The target was an EfeO-type cupredoxin-like domain-containing protein from Euzebya: MWVLLAVTVSACAPTGDPAAPSTVAADGPPADTLAVGLTDFAIATSADRVVDGTVTLEVTNAGATAHDLRIAGDRADLRTDVLPPGGTTTITVTTAGEDALTLRCTLPGHRRQGMETSLSVTTEPPP

The starting antibody Fv, numbered sequentially along each chain, was: VH: QVQLQESGPGLVKPSQTLSLTCSFSGFSLSTPGVLLGWIRQPSGKGLEWLAHIDSKDNKDYNPSLKSRLTISKDTSKNQVSLKITSVTAADTAVYFCAHQDPSGSGFDYWGQGTLVTVSS VL: DIQMTQSTSSLSASVGDRVTITCRASQSISSYLNWYQQKPGKAVKLLIYYASNLQSGVPSRFSGSGSGTDYTLTISSLQQEDFATYFCQQIYEDIYTFGQGTKLEIK

The two are predicted to dock like this:
């Protein structure tokens, strides 16, 4: 089982273990499967754009504190369970009809420590 | 061990500014995710959250009191301060400060409280 | 802001009783709900965080449950030292609020 992270100037070699992204990949194609890494205190994603339809989020807490992930758009409003350090979960998001999604940790204070980001929803390739 | 102690004036006249200080040890407000809050309790009544401040100087205030509240920190002195302007008898209460750890779970350590009386 | 209601201001109970204290939020708070114990002359004590997690050092007779808007604190077998006032608190988002408290008195 391999996770290939697309980043602007780099590509991960496939590994046997899932890895959380540490930086946001820019200008890649829209993803239908997105790796999401939670740290103290940031949210990193394997892409900044997702497909219009259905997207699978593979979430890993790589931080030393507990975190969760809320995914919200005009219609979508989903939340993972609280993940302990090292915890993982998978969540499927319907993105049809969304322009963007907001990702944030809902634990008190974590958003303002840096745990909020957004994804655009599109069918078009990057320019 | 985490310890917090509130200090305040004891007695304040109406229309003056109430100033409170929380002195603490056993943790640092420089630690990411650590938060310190102020809570008050009028005699025979419940707890009312007033404000909190975190390691990045993010501040939140009780909306009903926000125009009168100022929270600040001095990380080098291990102190957090709260000011309440234009006090009235309704501000008579025991004032607590409390710690919340980076997991954001709850106020896990509290000071013993300091009584402030607003009296004409 | 989110209002927290503890509909019972006081309860009377005997040692050994099972006691349930309730708390209702004016909107869903997604289990971001804490329980505190207050006794005269003692520091306020966190009992339960995130609706159901027992704080370190708290006896296992205390438990929390609930979701959405409705939450409960249960003491399975009341002890002499459990007579106190109990507060719920929501910590959903940036603004916190407490319930008005429930005083647990000896019958």
């Amino acid at each position: 089982m391999w996770v290939l992270l697309a980043v602007t100037v780099s590509a991960c070699a496939p590994t046997g273990d899932p890895a959380a992204p540490s930086t946001v990949a820019a200008d890649g194609p829209p993803a239908d499967t997105l790796a999401v890494g939670l740290t103290d205190f940031a949210i990193a994603t394997s892409a900044d754009r997702v497909v219009d339809g259905t997207v699978t989020l593979e979430v890993t807490n790589a931080g030393a504190t507990a975190h969760d992930l809320r995914i919200a758009g005009d219609r979508a409003d989903l939340r993972t369970d609280v993940l302990p350090p090292g915890g993982t979960t998978t969540i499927t998001v319907t993105t049809a009809g969304e322009d963007a999604l907001t990702l944030r940790c809902t634990l008190p204070g974590h958003r303002r420590q840096g745990m909020e980001t957004s994804l655009s929803v599109t069918t078009e390739p990057p320019p | 061990q985490v310890q917090l102690q509130e200090s305040g004036p004891g007695l304040v006249k109406p229309s003056q500014t109430l100033s409170l200080t929380c002195s603490f040890s056993g943790f640092s407000l420089s630690t990411p995710g650590v938060l310190l809050g102020w809570i008050r309790q009028p005699s025979g009544k419940g707890l009312e959250w007033l404000a909190h401040i975190d390691s990045k100087d993010n501040k939140d205030y009780n909306p009903s009191l926000k125009s009168r509240l100022t929270i600040s920190k001095d990380t080098s002195k291990n102190q957090v301060s709260l000011k309440i302007t234009s006090v009235t008898a309704a501000d008579t209460a025991v004032y607590f400060c409390a710690h919340q750890d980076p997991s954001g779970s709850g106020f896990d350590y509290w000071g013993q409280g300091t009584l402030v009386t607003v009296s004409s | 802001d989110i209002q927290m209601t503890q509909s019972t201001s006081s309860l009377s109970a005997s040692v050994g009783d099972r006691v349930t204290i309730t708390c209702r939020a004016s909107q869903s708070i997604s289990s971001y709900l804490n329980w505190y114990q207050q006794k005269p002359g003692k520091a306020v004590k966190l009992l339960i965080y995130y609706a159901s997690n027992l704080q370190s050092g708290v006896p296992s007779r205390f438990s929390g449950s609930g979701s959405g808007t409705d939450y409960t604190l249960t003491i399975s077998s009341l002890q002499q030292e459990d007579f106190a006032t109990y507060f719920c608190q929501q910590i959903y988002e940036d603004i916190y609020t407490f319930g008005q408290g429930t005083k647990l008195e000896i019958k």

All structures came from modelling, and their effects on binding were computed rather than measured.

Carrying heavy-chain Asp54Glu + light-chain Tyr32Asp, the modelled complex appeared far less stable than that of the starting design, the initial incumbent. Asp54 had hydrogen-bonded to target Gln113, while Tyr32 had bonded to target Asp68 and Thr106 and rested against Thr106 and Leu107. The variant could not be placed reliably, but trading the ring for a carboxylate plausibly cost packing and repelled Asp68.

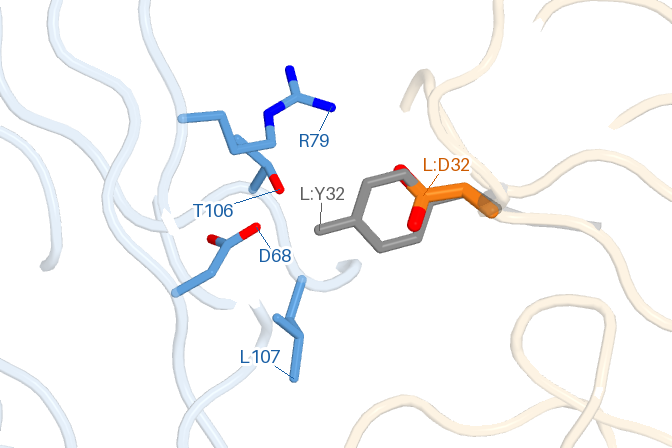
Light-chain Tyr32Asp is laid onto the earlier pose, with the old side chain gray, the new one orange and target Asp68, Arg79, Thr106 and Leu107 blue. Throughout, dashed lines are the polar contacts of just the one model drawn; the discussion ignores those that don't recur across predictions.

For heavy-chain Gly33Asp + heavy-chain Lys56Val + light-chain Tyr32Pro, predicted binding deteriorated sharply. The Gly33 backbone and Lys56 had both hydrogen-bonded to target Gln113. No dependable structure emerged, though valine lacks lysine's reach and amine, and proline could have both distorted CDR-L1 and forfeited the tyrosine's contacts.

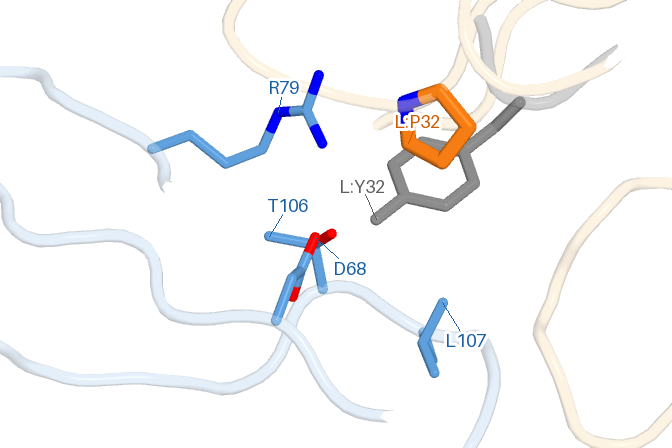
Light-chain Tyr32Pro is shown with target Asp68, Arg79, Thr106 and Leu107.

The mutations heavy-chain Pro32Val + heavy-chain Lys59Glu + light-chain Tyr50Val severely compromised computed affinity. Pro32 had leaned on target Phe41 and Tyr50 on target Leu107, whereas Lys59 had only grazed target Arg112. Valine may have been too short to cover Leu107, but the new geometry was too uncertain to tell.

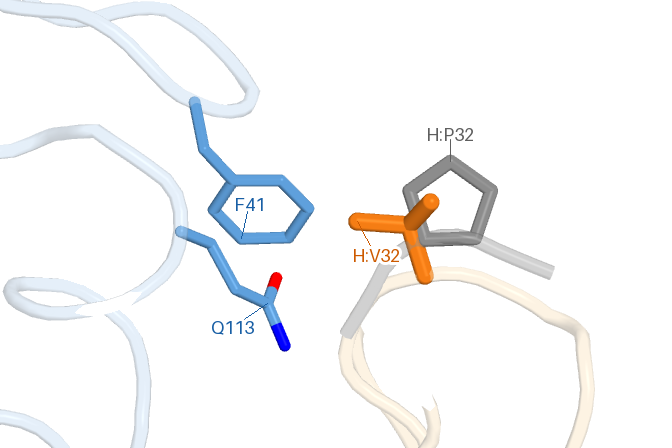
Heavy-chain Pro32Val appears beside target Phe41 and Gln113.

The next step, heavy-chain Asn58Tyr + Pro102Lys, seemed to hurt modelled binding. Asn58 had lain against target Arg112 and bonded to its backbone, and the Pro102 backbone had bonded to target His110. The new contacts were unresolved. Losing proline may have loosened CDR-H3, and tyrosine may have been too large for asparagine's place.

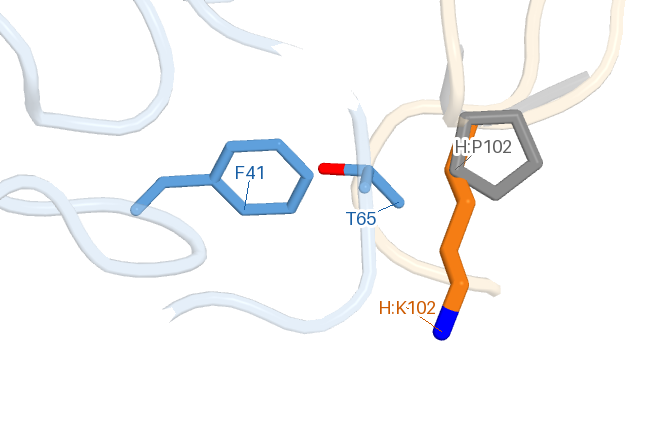
Heavy-chain Pro102Lys is drawn with target Phe41 and Thr65.

The heavy-chain Pro32Ala + heavy-chain Asn58Trp + light-chain Tyr32Asn variant was predicted to bind less strongly than the incumbent. The original residues had met target Phe41, Arg112 and the Asp68, Thr106 and Leu107 patch, respectively. Without a trustworthy pose, the cause could only be inferred: tryptophan again added bulk near Arg112, and asparagine offered polarity without tyrosine's broad ring.

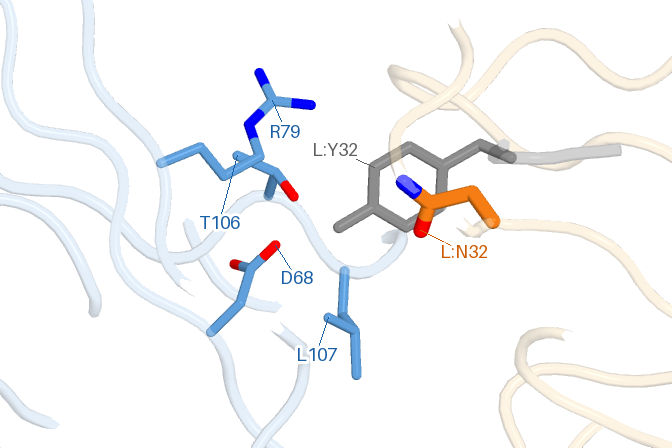
Light-chain Tyr32Asn is seen with target Asp68, Arg79, Thr106 and Leu107.

With heavy-chain Gly33Ser + Pro102Gly + Ser105Ala, the computed complex looked much less stable than the incumbent's. Gly33 and Pro102 had bonded through their backbones to target Gln113 and His110, and Ser105 had made no lasting contact. The variant's orientation was unclear, but exchanging glycine and proline residues alters backbone freedom and could have displaced those bonds.

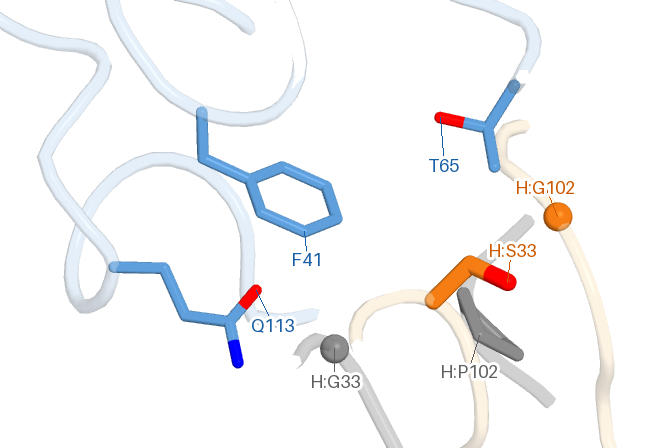
Heavy-chain Gly33Ser and Pro102Gly are shown with target Phe41, Thr65 and Gln113.

For heavy-chain Pro32Ser + Ser55Val + Asp60Ser, binding was expected to deteriorate greatly. Besides changing the residue on target Phe41, this step removed the hydroxyl bonded to target Gln113 and the carboxylate paired with target Arg112. Those polar losses were a plausible cause, although no reliable model confirmed it.

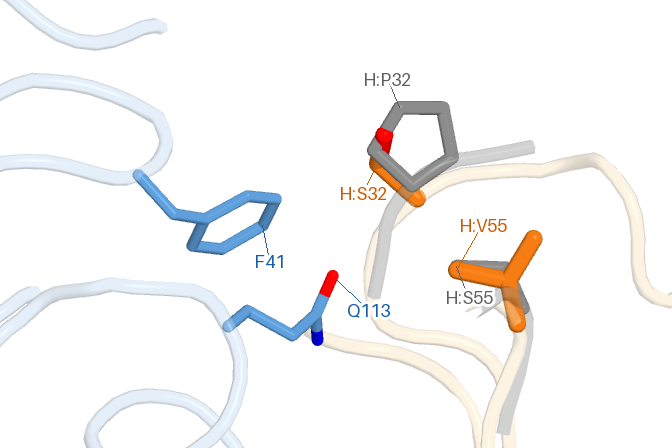
Heavy-chain Pro32Ser and Ser55Val appear with target Phe41 and Gln113.

The mutations heavy-chain Pro32Ser + light-chain Ile91Val + light-chain Tyr96Phe left predicted affinity about the same. Serine still rested on target Phe41, and both CDR-L3 replacements kept their predecessors' nonpolar contact with target Pro108. This tolerance suggested that the previous loss had come from heavy-chain position 55 or 60. The starting design remained the incumbent.

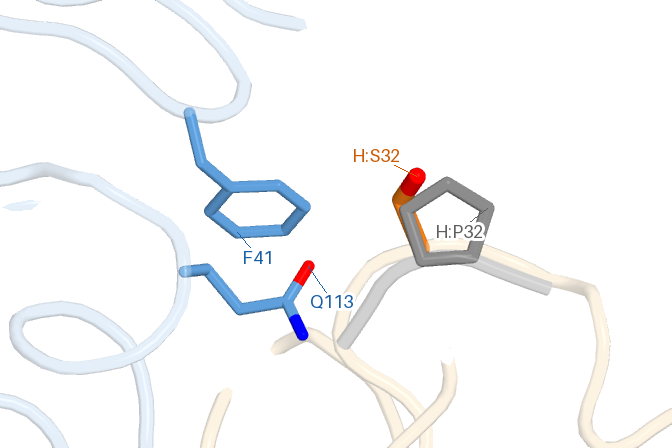
Heavy-chain Pro32Ser is drawn beside target Phe41 and Gln113.

Heavy-chain Pro32Met + light-chain Ser30Asp + light-chain Asp94Arg seemed to hurt computed binding badly. Pro32 had touched target Phe41, Ser30 had bonded to target Arg79, and Asp94 had formed salt bridges with target Arg111 and Arg112. No clear pose resulted, but placing a positive charge opposite two arginines was the likeliest liability.

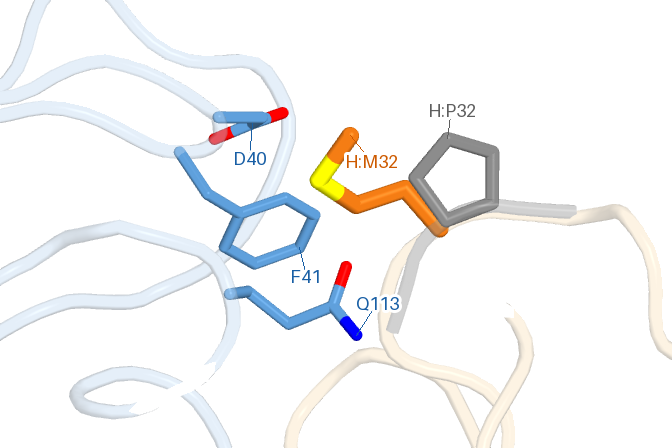
Heavy-chain Pro32Met is overlaid on the earlier pose with target Asp40, Phe41 and Gln113.

In the model, heavy-chain Lys56Gly + light-chain Tyr32Phe seemed to bind far less strongly than the incumbent. Glycine removed the side chain that had lain along target Gln113 and bonded to its backbone. Phenylalanine kept the ring but lacked the hydroxyl for target Asp68 and Thr106. Either loss could have mattered, and the variant's placement stayed uncertain.

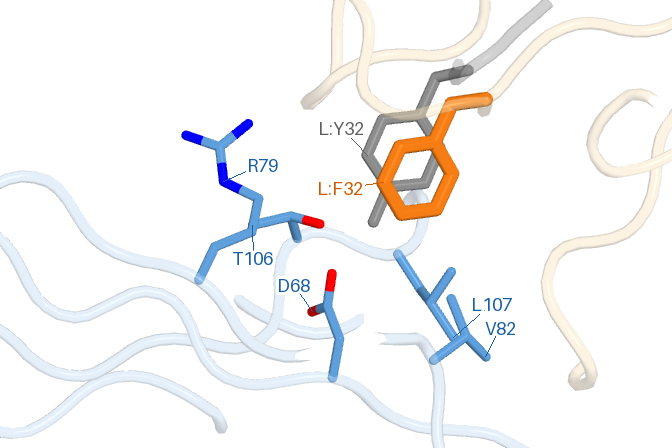
Light-chain Tyr32Phe is shown with target Asp68, Arg79, Val82, Thr106 and Leu107.

Carrying heavy-chain Pro32Ser + light-chain Ser30Met + light-chain Ile91Val, the modelled complex appeared more stable, and this variant became the incumbent. Ser32 and Val91 preserved the contacts with target Phe41 and Pro108, while Met30 replaced a hydrogen bond to target Arg79 with packing. Light-chain Tyr32 gained bonds to Arg79 and the backbone of target Thr106 and Leu107, although light-chain Tyr50 and Tyr96 drew away from Leu107 and Pro108. Two of these mutations had featured in the neutral step, which hinted that methionine suited arginine's aliphatic stem, but that step had also changed Tyr96.

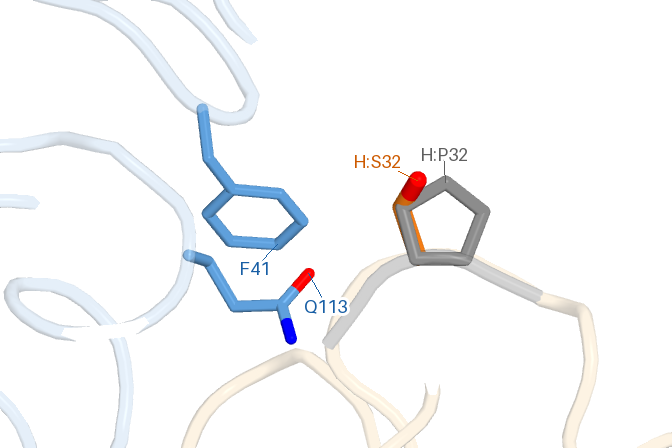
Heavy-chain Pro32Ser appears with target Phe41 and Gln113, with the old binder laid onto the new pose.

For light-chain Ile29Arg + Gln55Tyr, predicted binding improved, and both mutations were carried forward. Neither position held a consistent target contact before or after. Light-chain Met30 spread onto target Arg70, Asp77 and Leu78, while light-chain Tyr32 lost its three newly acquired bonds. An indirect loop adjustment was possible, but the contacts did not clearly explain the gain.

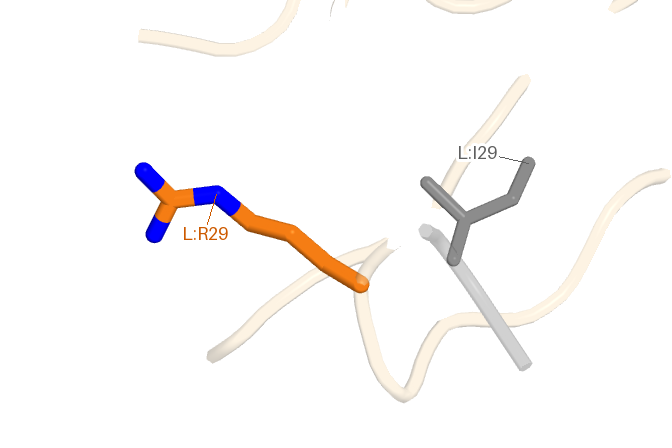
Light-chain Ile29Arg is shown with the old binder laid onto the new pose and no target residue near enough to draw.

The mutations heavy-chain Ser32Pro + light-chain Met30Leu made little difference to computed affinity and were not kept. Proline met target Phe41 as serine had. Leucine retained target Arg79 but gave up methionine's contacts with Arg70, Asp77 and Leu78, suggesting that this wider reach was dispensable.

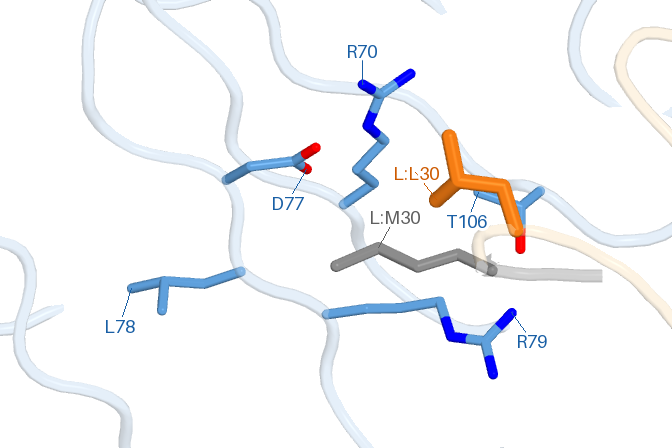
Light-chain Met30Leu is drawn with target Arg70, Asp77, Leu78, Arg79 and Thr106.

Heavy-chain Ser103Arg + light-chain Tyr92Phe + light-chain Glu93Gly seemed to hurt predicted binding. Arg103 settled against target Thr65, which serine had only brushed, but Phe92 lost a faint contact with target Arg70, and Gly93 gave up salt bridges to target Arg70 and Arg104. Light-chain Met30 also left target Asp77 and Leu78, and light-chain Tyr32 left target Val82. The missing carboxylate was the most plausible cause.

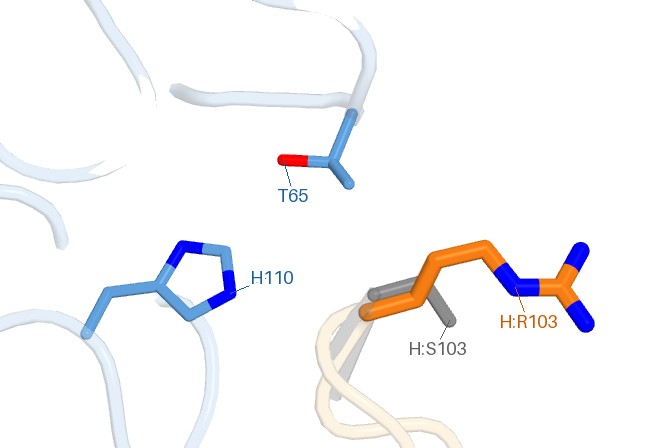
Heavy-chain Ser103Arg is seen with target Thr65 and His110.

The heavy-chain Asp54Arg + light-chain Asp94Gln variant was expected to bind far less strongly than the incumbent. Asp54 had bonded to target Gln113, and Asp94 had engaged target Arg111, Arg112 and the Gly109 backbone. The new arrangement could not be established, but removing two acids and adding a base probably suited this arginine-rich surface poorly.

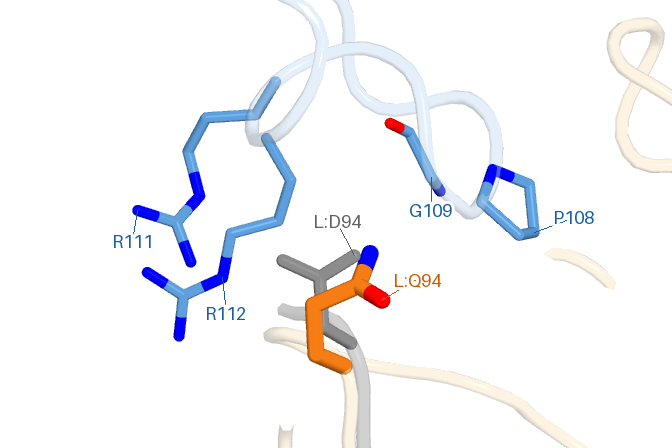
Light-chain Asp94Gln is overlaid on the earlier pose with target Pro108, Gly109, Arg111 and Arg112.

With light-chain Ala51Asn + Ile95Tyr + Tyr96Phe, the computed complex appeared far more stable, making this the new incumbent. Phe96 sat against target Pro108, which the tyrosine had by then only skimmed. Tyr95 made a new, glancing contact with target Arg112, and position 51 still had no regular partner. Heavy-chain Leu35 and Gln100 also closed onto Pro108, and heavy-chain Ser103 bonded to the backbone of target Ala66. In exchange, heavy-chain Gly33 released target Gln113 and light-chain Tyr32 released target Thr106. Tighter enclosure of the nonpolar proline ring may have explained the gain, but Tyr96Phe had also been part of a neutral step and could not be credited alone.

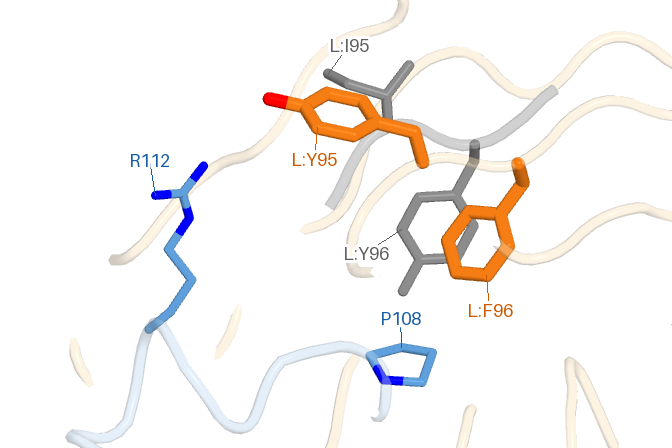
Light-chain Tyr96Phe and Ile95Tyr are shown with target Pro108 and Arg112.

For heavy-chain Asp54Leu + light-chain Tyr50Phe + light-chain Asp94Pro, modelled binding deteriorated steeply. Phe50 kept tyrosine's packing against target Val82 and Leu107. Leu54 exchanged a hydrogen bond to target Gln113 for packing on Gly109 and Gln113. Heavy-chain Gly33, Ser55 and Asn58 gained bonds to Gln113, but heavy-chain Lys56 let go of it and Asn58 lost its bond to the target Arg112 backbone. Pro94 merely grazed target Arg111, surrendering both salt bridges and the Gly109 bond, losses that the new contacts apparently could not offset.

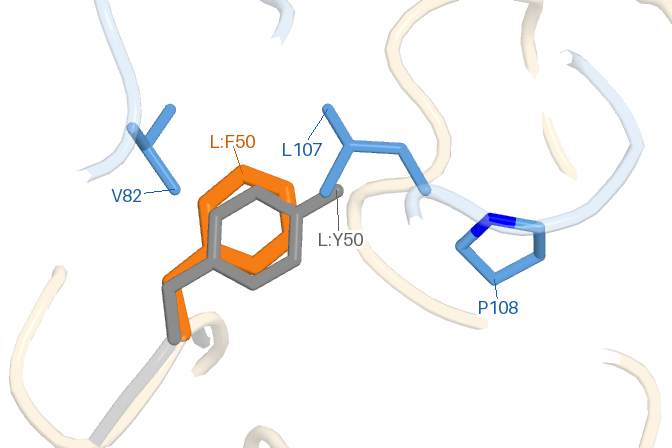
Light-chain Tyr50Phe appears with target Val82, Leu107 and Pro108.

The best design overall combined heavy-chain Pro32Ser with light-chain Ile29Arg + Ser30Met + Ala51Asn + Gln55Tyr + Ile91Val + Ile95Tyr + Tyr96Phe. It was predicted to bind far better than the start, with a confidently modelled interface. Its sequence was: VH: QVQLQESGPGLVKPSQTLSLTCSFSGFSLSTSGVLLGWIRQPSGKGLEWLAHIDSKDNKDYNPSLKSRLTISKDTSKNQVSLKITSVTAADTAVYFCAHQDPSGSGFDYWGQGTLVTVSS VL: DIQMTQSTSSLSASVGDRVTITCRASQSRMSYLNWYQQKPGKAVKLLIYYNSNLYSGVPSRFSGSGSGTDYTLTISSLQQEDFATYFCQQVYEDYFTFGQGTKLEIK

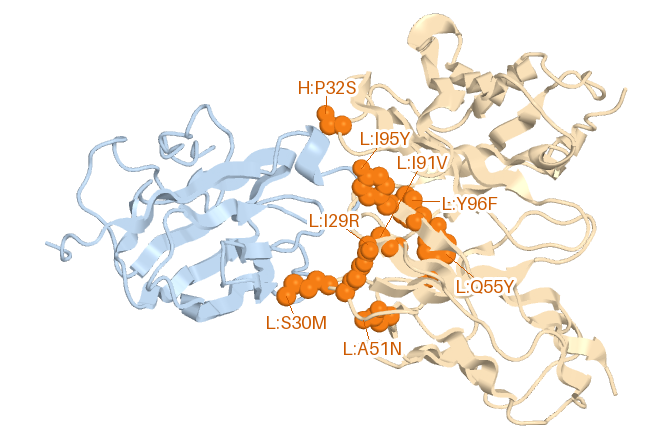
The whole final complex shows the target in pale blue and the binder in pale orange, with side chains changed from the start as orange spheres.

The predictions favored acidic side chains opposite the target's arginines: light-chain Asp94 for Arg111 and Arg112, light-chain Glu93 for Arg70 and Arg104, and heavy-chain Asp60 for Arg112. They also favored keeping the polar heavy-chain Asp54, Ser55, Lys56 and Asn58 around target Arg112 and Gln113, and light-chain Tyr32 with its hydroxyl on target Asp68 and its ring on Leu107.

The preferred packing surrounded target Pro108 with light-chain Val91 and Phe96 and heavy-chain Leu35 and Gln100, and kept an aromatic light-chain residue 50 over target Val82 and Leu107. Methionine or leucine served at light-chain position 30 against target Arg79, as did serine or proline at heavy-chain position 32 against target Phe41.

The predictions disfavored removing or reversing the acidic charges, replacing light-chain Tyr32, enlarging heavy-chain Asn58, and altering heavy-chain Gly33 or Pro102. Every step combined mutations, so these preferences for individual positions remained inferences.